Q: A proline set within a helix lies in the middle of the site this nanobody is designed against. The target is an HPt (histidine-containing phosphotransfer) domain-containing protein from Halarsenatibacter silvermanii.

Target sequence: MQLIFVNNFLRGDYMADDSAGEFVVNVDKDLKDLIPMFMENRSSDIGNFKEMLKNDNFDEIEELAHKIKGSGGSYGFDRMTELAREIEKAAECRNEDRIAELIAEFEEHLNKVEIVYE

Starting nanobody: QVQLVESGGGLVQTGGSLRLSCAASGRTSDISDMGWFRQAPGKEREFVSSIMMSNNAKFYANSVKGRFTISRDNAKNTVYLQMNSLKAEDTAVYYCAAALKIPRDPEDPGEWDYWGQGTQVTVSS

This is the structural model for those sequences.
């Protein structure tokens, strides 16, 4: 019953490539003109997270993660919403190493996202 | 200003593949987005795919999802369109485009500031 765990981890290359559905975001046409700036704002947020972490500003990290968590679901970005939730939790616990790991995952996800119109 | 040059078009059978290239030159540091449009005879120019330079976010028309892949080579200011599983309806002149500001709607040709000359793609049965 060793499902999704060690083999995927050890091989590494299965995680991103076989997750095409995780990285594909189908955009509601009523929201399509908001998505380019939404993506640019997330790039800015990654930079802000890194600076806040460098300065041990965990309360600011929690607040920013909370805002991202609340907005991502509206645009269909489920993975970003989940990552933001995890960042928020890690910031509540002041878990610096976990926050750094999650920021890196967020950045990687952003670089792999494929946005499909309609 | 910016100049865009496409290459890689041609004749291919249904189910085949082609890879288009678009090389940008000039003031390329000002480019926010690069993308591909196509125009079939008698039809309006339509969006195919684009990529944001700041974060590599990639956008696709639903009609090419899963078949076409946009990518880029930052060292050469070149964007590629890998077209797989080609269909007759993919026959068109393909144009590279560049925007100086992030398009609100990438599908709107009016949001794009620079255009290439186009390269013909013909998919035969």
């Amino acid at each position: 019953m060793q499902l999704i765990f060690v083999n995927n981890f050890l091989r590494g290359d299965y995680m991103a490539d076989d997750s095409a559905g995780e990285f594909v975001v189908n955009v509601d046409k009523d929201l399509k003109d908001l998505i380019p700036m939404f993506m640019e704002n997330r790039s800015s947020d990654i930079g802000n997270f890194k600076e806040m972490l460098k300065n041990d500003n965990f309360d600011e990290i929690e607040e920013l993660a909370h805002k991202i968590k609340g907005s991502g679901g509206s645009y269909g970005f489920d993975r970003m919403t989940e990552l933001a939730r995890e960042i928020e939790k890690a910031a509540e616990c002041r878990n610096e190493d976990r926050i750094a790991e999650l920021i890196a995952e967020f950045e990687e996800h952003l670089n792999k996202v494929e946005i499909v119109y309609e | 200003q910016v100049q865009l040059v496409e290459s890689g078009g041609g004749l291919v059978q249904t189910g085949g593949s082609l890879r288009l290239s678009c090389a940008a030159s000039g003031r390329t540091s000002d480019i926010s987005d690069m993308g591909w449009f196509r125009q079939a005879p008698g039809k309006e120019r339509e969006f195919v795919s684009s990529i944001m330079m700041s974060n590599n976010a990639k956008f696709y028309a639903n009609s090419v999802k899963g078949r076409f892949t946009i990518s880029r080579d930052n060292a050469k200011n070149t964007v590629y369109l890998q077209m797989n599983s080609l269909k007759a309806e993919d026959t068109a002149v393909y144009y590279c485009a560049a925007a100086l500001k992030i398009p609100r709607d990438p599908e709107d040709p009016g949001e794009w500031d620079y255009w290439g000359q186009g390269t013909q793609v013909t998919v035969s049965s």

How do the two fit together?

A: Every structure and change in binding here is a computed prediction, not an experimental observation. Numbering runs sequentially along each chain, without an antibody scheme.

The proline is the target's P36, and the binder's M52, F59, I102 and P106 gather around it. CDR2 also reaches the target's M39, E40 and S43, while binder residues from K58 to N62 form backbone hydrogen bonds along the target's V113, I115 and Y117. In CDR3, D105 and E107 make salt bridges with the target's K32. Each mutant is built on and compared with the template, meaning the best design so far.

Q: What do M52W and N56G do together?

A: Predicted binding is greatly reduced. In the template's CDR2, M52 lies against the target's P36, M39 and E40, and N56 hydrogen-bonds to the target's N111. The mutant has no reliable placement on the target, so its contacts are unknown. One replacement adds bulk and the other removes a side chain, and this result cannot separate them.

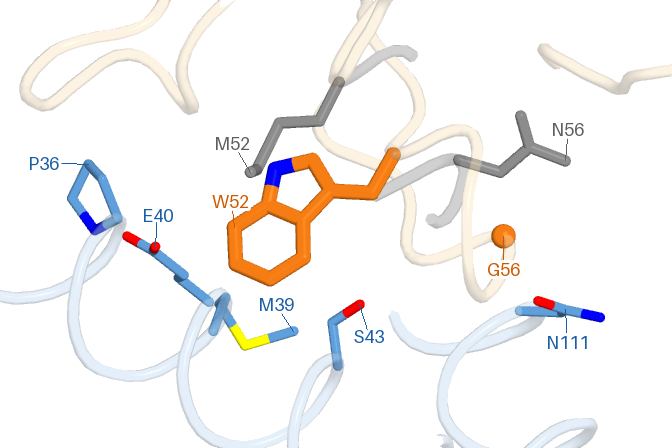
M52W and N56G near the target's P36, M39, E40 and N111, with old side chains gray, new ones orange and target residues blue. In every panel, a dashed line is a polar contact in that particular model; the text counts only contacts that most of the models share.

Q: How about K58V with R104G?

A: That mutant ranks far lower. K58 in CDR2 hydrogen-bonds to the backbone of the target's N111 and pairs its own backbone with V113 and I115. R104 in CDR3 only grazes the target's K32, D33 and P36. No dependable complex emerges. K58 has more contact to lose, but either replacement could be responsible.

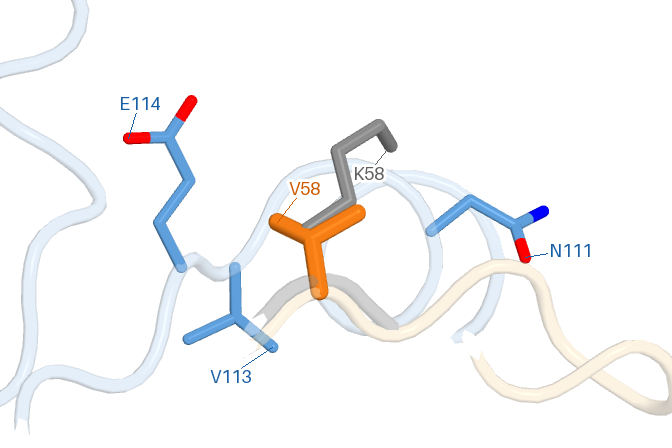
K58V beside the target's N111, V113 and E114.

Q: What happens with F59P?

A: It is predicted to be severely damaging. The ring of F59, in CDR2, rests on the target's P36, I115 and Y117, bridging helix and strand. Proline removes that ring and constrains the backbone in a stretch that pairs with the target. Either effect might explain why the mutant finds no convincing position.

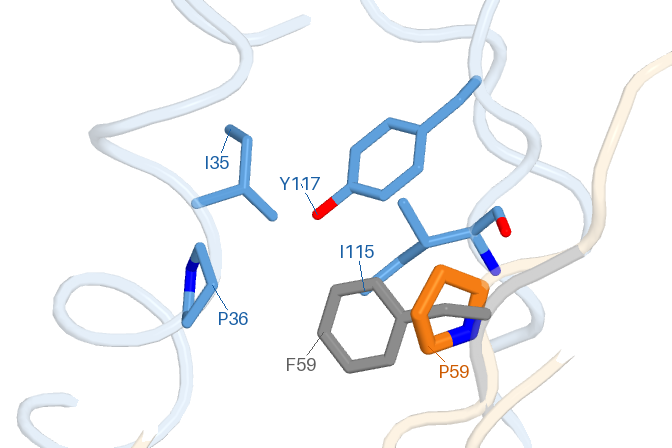
F59P laid onto the template's pose, with the target's I35, P36, I115 and Y117.

Q: And F59A, at the same position?

A: It too ranks far lower, and its placement is uncertain. Alanine can adopt an ordinary strand backbone, but its methyl group cannot span the target's P36, I115 and Y117. This suggests that losing the ring is costly even without proline's constraints.

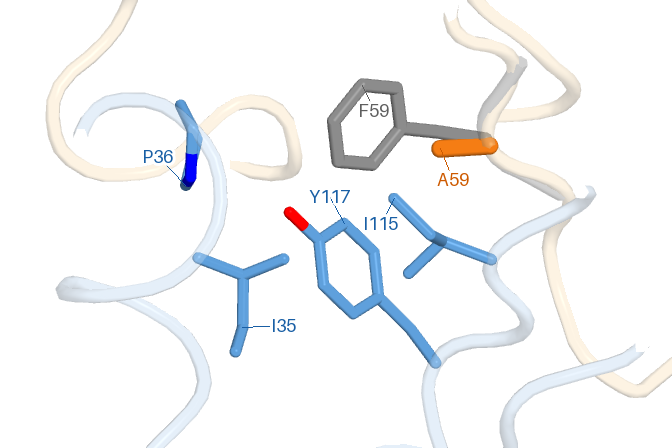
F59A overlaid on the template's pose, among the target's I35, P36, I115 and Y117.

Q: What does N55H do?

A: Predicted binding is sharply reduced. N55 in CDR2 hydrogen-bonds to the target's S43 and the backbone of M39, while leaning on L110. The mutant's contacts cannot be read with confidence. Histidine can also make hydrogen bonds, but its larger ring probably cannot fit where the compact amide does.

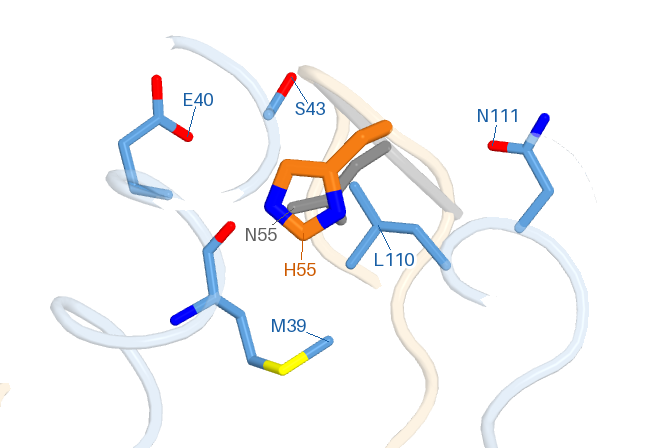
N55H with the target's M39, E40, S43, L110 and N111.

Q: In CDR3, how does P103I fare?

A: It ranks lower. The binder's P103 only brushes the target's P36, and the mutant has no well-defined bound position, so contacts explain little. Proline may help shape the loop that presents the binder's I102 and P106.

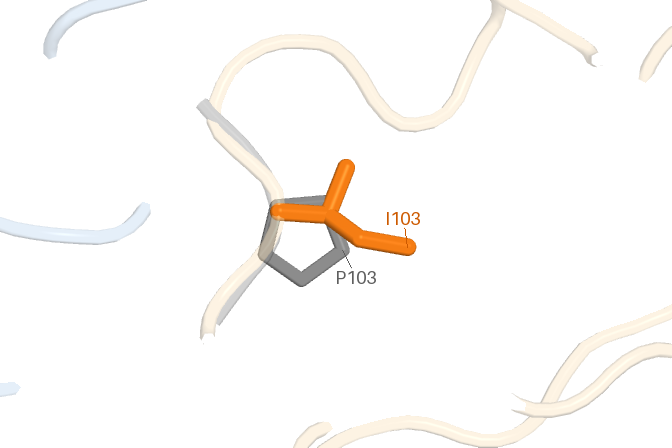
P103I, with no target residue close enough to draw.

Q: What about W112Y?

A: This replacement is predicted to be damaging. W112 in CDR3 has no lasting contact with the target, and the mutant cannot be placed reliably. Contacts do not account for the result, though the larger ring may support the loop from within the nanobody.

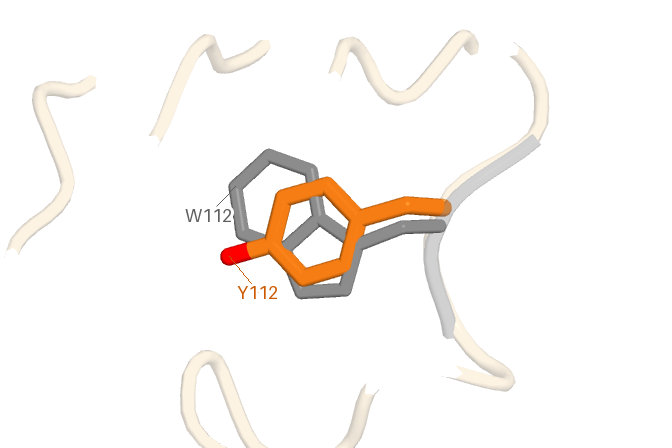
W112Y, with no target residue near enough to appear.

Q: What comes of pairing S32K with N56G?

A: Predicted binding is improved, and this mutant becomes the template. Binder position 32, in CDR1, makes no steady target contact as serine or lysine. G56 gives up the hydrogen bond to the target's N111 and merely skims L110 and N111. Elsewhere, the binder's R104 settles against the target's D33, while the binder's M52 and A57 lose their packing on the target's P36 and M39, respectively.

These contacts offer no clear reason for the gain. Glycine might let CDR2 turn more easily, but neither replacement can take the credit alone.

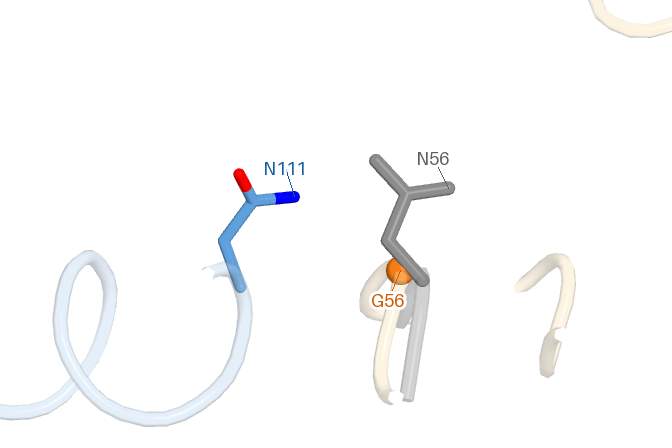
N56G next to the target's N111.

Q: On that template, what does M52W do by itself?

A: It ranks far lower. The binder's M52 still nestles against the target's M39 and E40, whereas the tryptophan mutant has no trustworthy placement. A flexible methionine can follow the helix surface, and a rigid indole is probably too bulky there. M52W may therefore be enough to explain the earlier result with N56G.

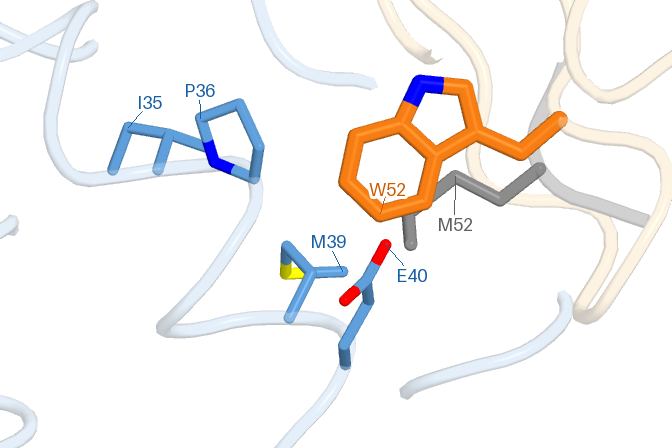
M52W facing the target's I35, P36, M39 and E40.

Q: And if M52W comes with P106V?

A: Predicted binding is again much reduced. In the template, M52 meets the target's M39 and E40, and P106 in CDR3 touches the target's P36 and Y117. The new contacts are unresolved. Since M52W alone has a similar effect, this says little about valine.

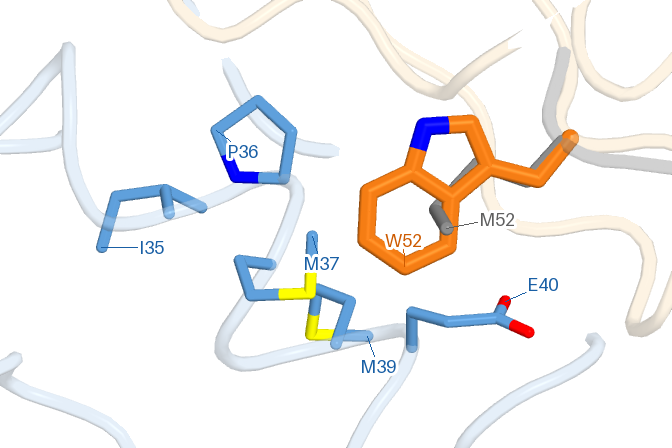
M52W laid onto the template's pose, near the target's P36, M37, M39 and E40.

Q: How does K58L compare with the template?

A: It ranks lower. The binder's L58 keeps the backbone pairing with the target's V113 and I115 and adds packing against E114, but the hydrogen bond to the N111 backbone disappears. Leucine has no side-chain donor, and the added packing apparently does not make up for that.

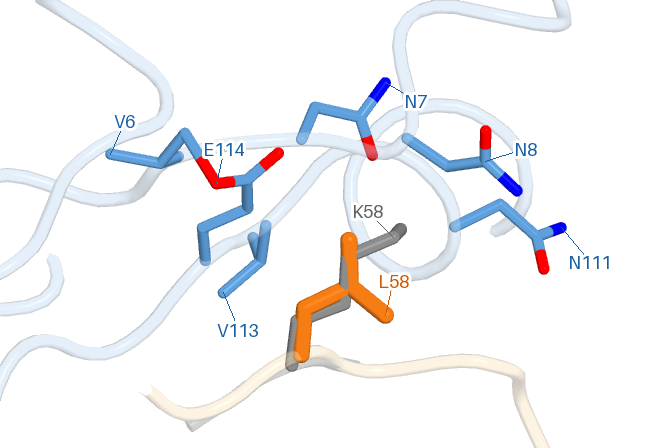
K58L with target residues including N111, V113 and E114.

Q: What about M52W together with P109A?

A: The combination is predicted to be strongly damaging. P109 in CDR3 has no stable target contact, while the binder's M52 lies on the target's M39 and E40. As with every mutant carrying this tryptophan, no credible complex results, and any effect of P109A is obscured.

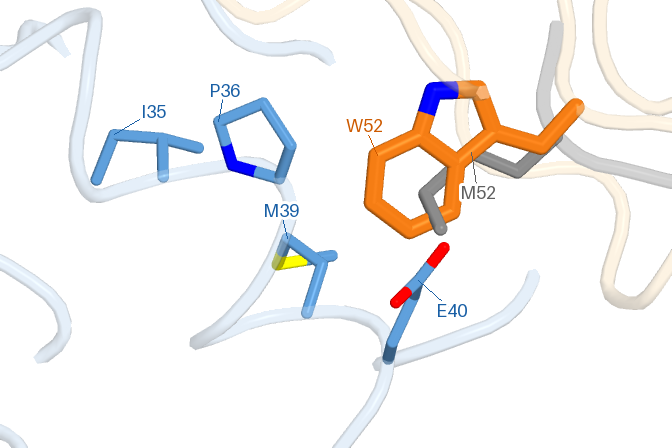
M52W alongside the target's I35, P36, M39 and E40.

Q: What is the result of G56H with D105R?

A: Predicted binding is reduced. The binder's H56 presses on the target's N111, which glycine hardly reaches. The binder's D105 sits near the like charge of the target's D33, and R105 packs against that residue instead. Both changes look helpful locally, so the contacts do not explain the outcome, and neither replacement is isolated.

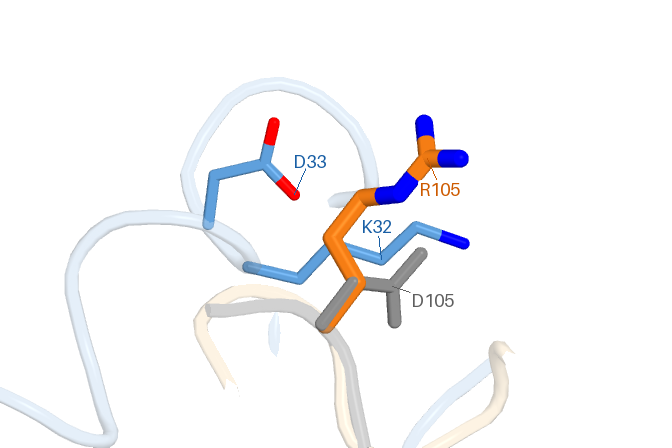
D105R near the target's K32 and D33.

Q: What does F59W do?

A: It is predicted to be highly advantageous and joins the template. The binder's W59 keeps the packing on the target's P36, I115 and Y117, extends to M39, and hydrogen-bonds to Y117. The indole's greater area and its NH donor plausibly suit this space between helix and strand, which fits the losses with alanine and proline.

Its neighbours adjust too. The binder's M52 regains the target's P36, and the binder's A57 makes a backbone hydrogen bond with the target's L110. The target's Y117 loses its backbone pairing with the binder's Y60 and N62 and its packing with P106, although N62 makes a different hydrogen bond to its backbone.

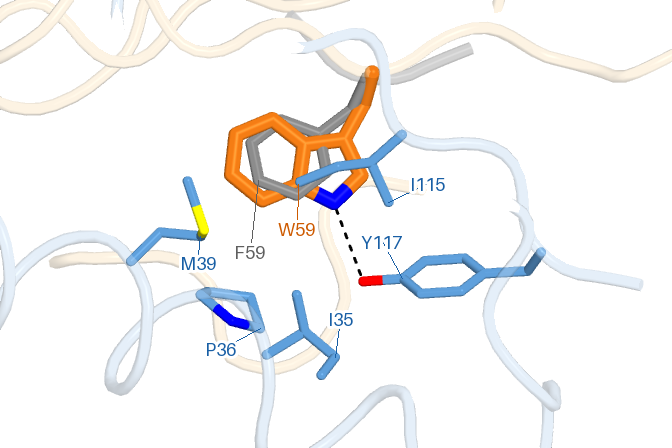
F59W among the target's I35, P36, M39, I115 and Y117.

Q: How does P106V fare alone?

A: It ranks higher and is carried into the template. The binder's V106 rests on the target's P36, just as the proline does, and the neighbouring D105 gains packing against the target's K32. Valine may preserve the hydrophobic contact while letting CDR3 settle differently. A replacement from a damaging pair can thus rank well separately, although this template also differs by F59W.

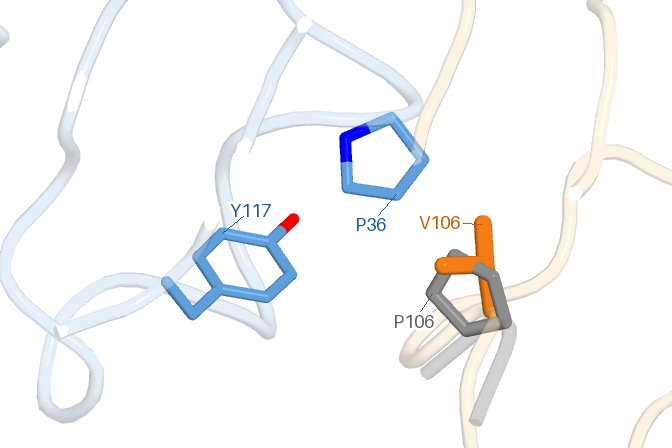
P106V beside the target's P36 and Y117.

Q: What happens with N55S?

A: Predicted binding is reduced. The binder's S55 retains the packing on the target's L110 and the template's backbone bond with N111, but loses the hydrogen bonds to the target's S43 and M39 backbone. Serine seems too short for those partners, where histidine seems too large.

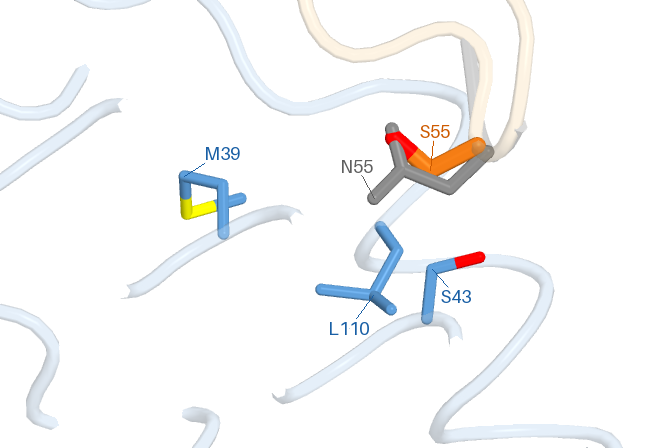
N55S with the target's M39, S43 and L110.

Q: And R104Q?

A: Predicted binding is essentially unchanged, and the template keeps R104. Arginine and glutamine both lie against the target's D33, suggesting that this contact does not depend on a positive charge.

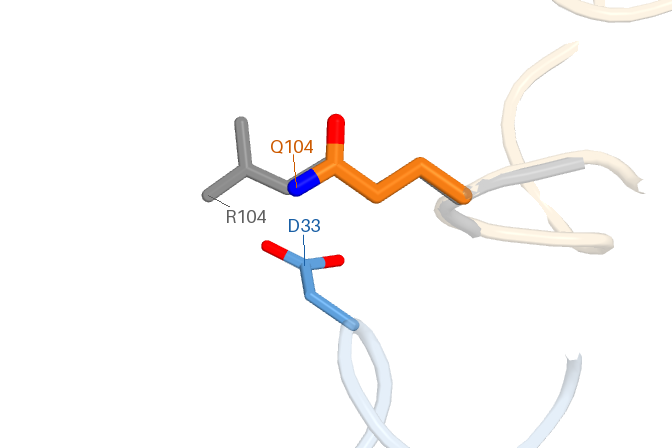
R104Q next to the target's D33.

Q: Which design ranks highest overall?

A: The one carrying S32K, N56G, F59W and P106V. It ranks far above the start, and its interface is predicted with confidence.

Final nanobody: QVQLVESGGGLVQTGGSLRLSCAASGRTSDIKDMGWFRQAPGKEREFVSSIMMSNGAKWYANSVKGRFTISRDNAKNTVYLQMNSLKAEDTAVYYCAAALKIPRDVEDPGEWDYWGQGTQVTVSS

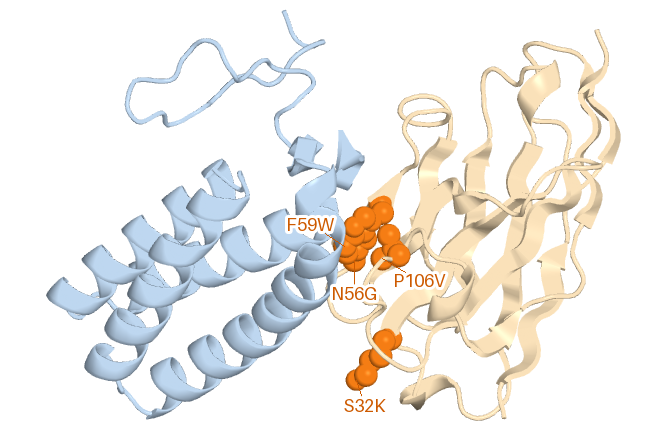
The whole final complex, with the target pale blue, the binder pale orange and side chains that differ from the start as orange spheres.

Q: What does this target want from a binder?

A: The predictions favor a large aromatic at binder position 59, with tryptophan the best of those tried, spanning the target's P36, M39, I115 and Y117. Around it they favor a flexible methionine at 52, an asparagine at 55 that reaches the target's S43 and M39 backbone, and a hydrogen-bonding lysine at 58, within a segment that pairs with the target's strand. In CDR3, hydrophobic I102 and V106 cover the target's P36, acidic residues at 105 and 107 meet the target's K32, and position 104 accepts arginine or glutamine. Lysine at binder position 32 and glycine at 56 are supported only as a pair.

The predictions argue against tryptophan at 52, histidine or serine at 55, leucine at 58 and removing the aromatic ring at 59. They also favor keeping the binder's P103 and W112, even though these have little or no contact with the target.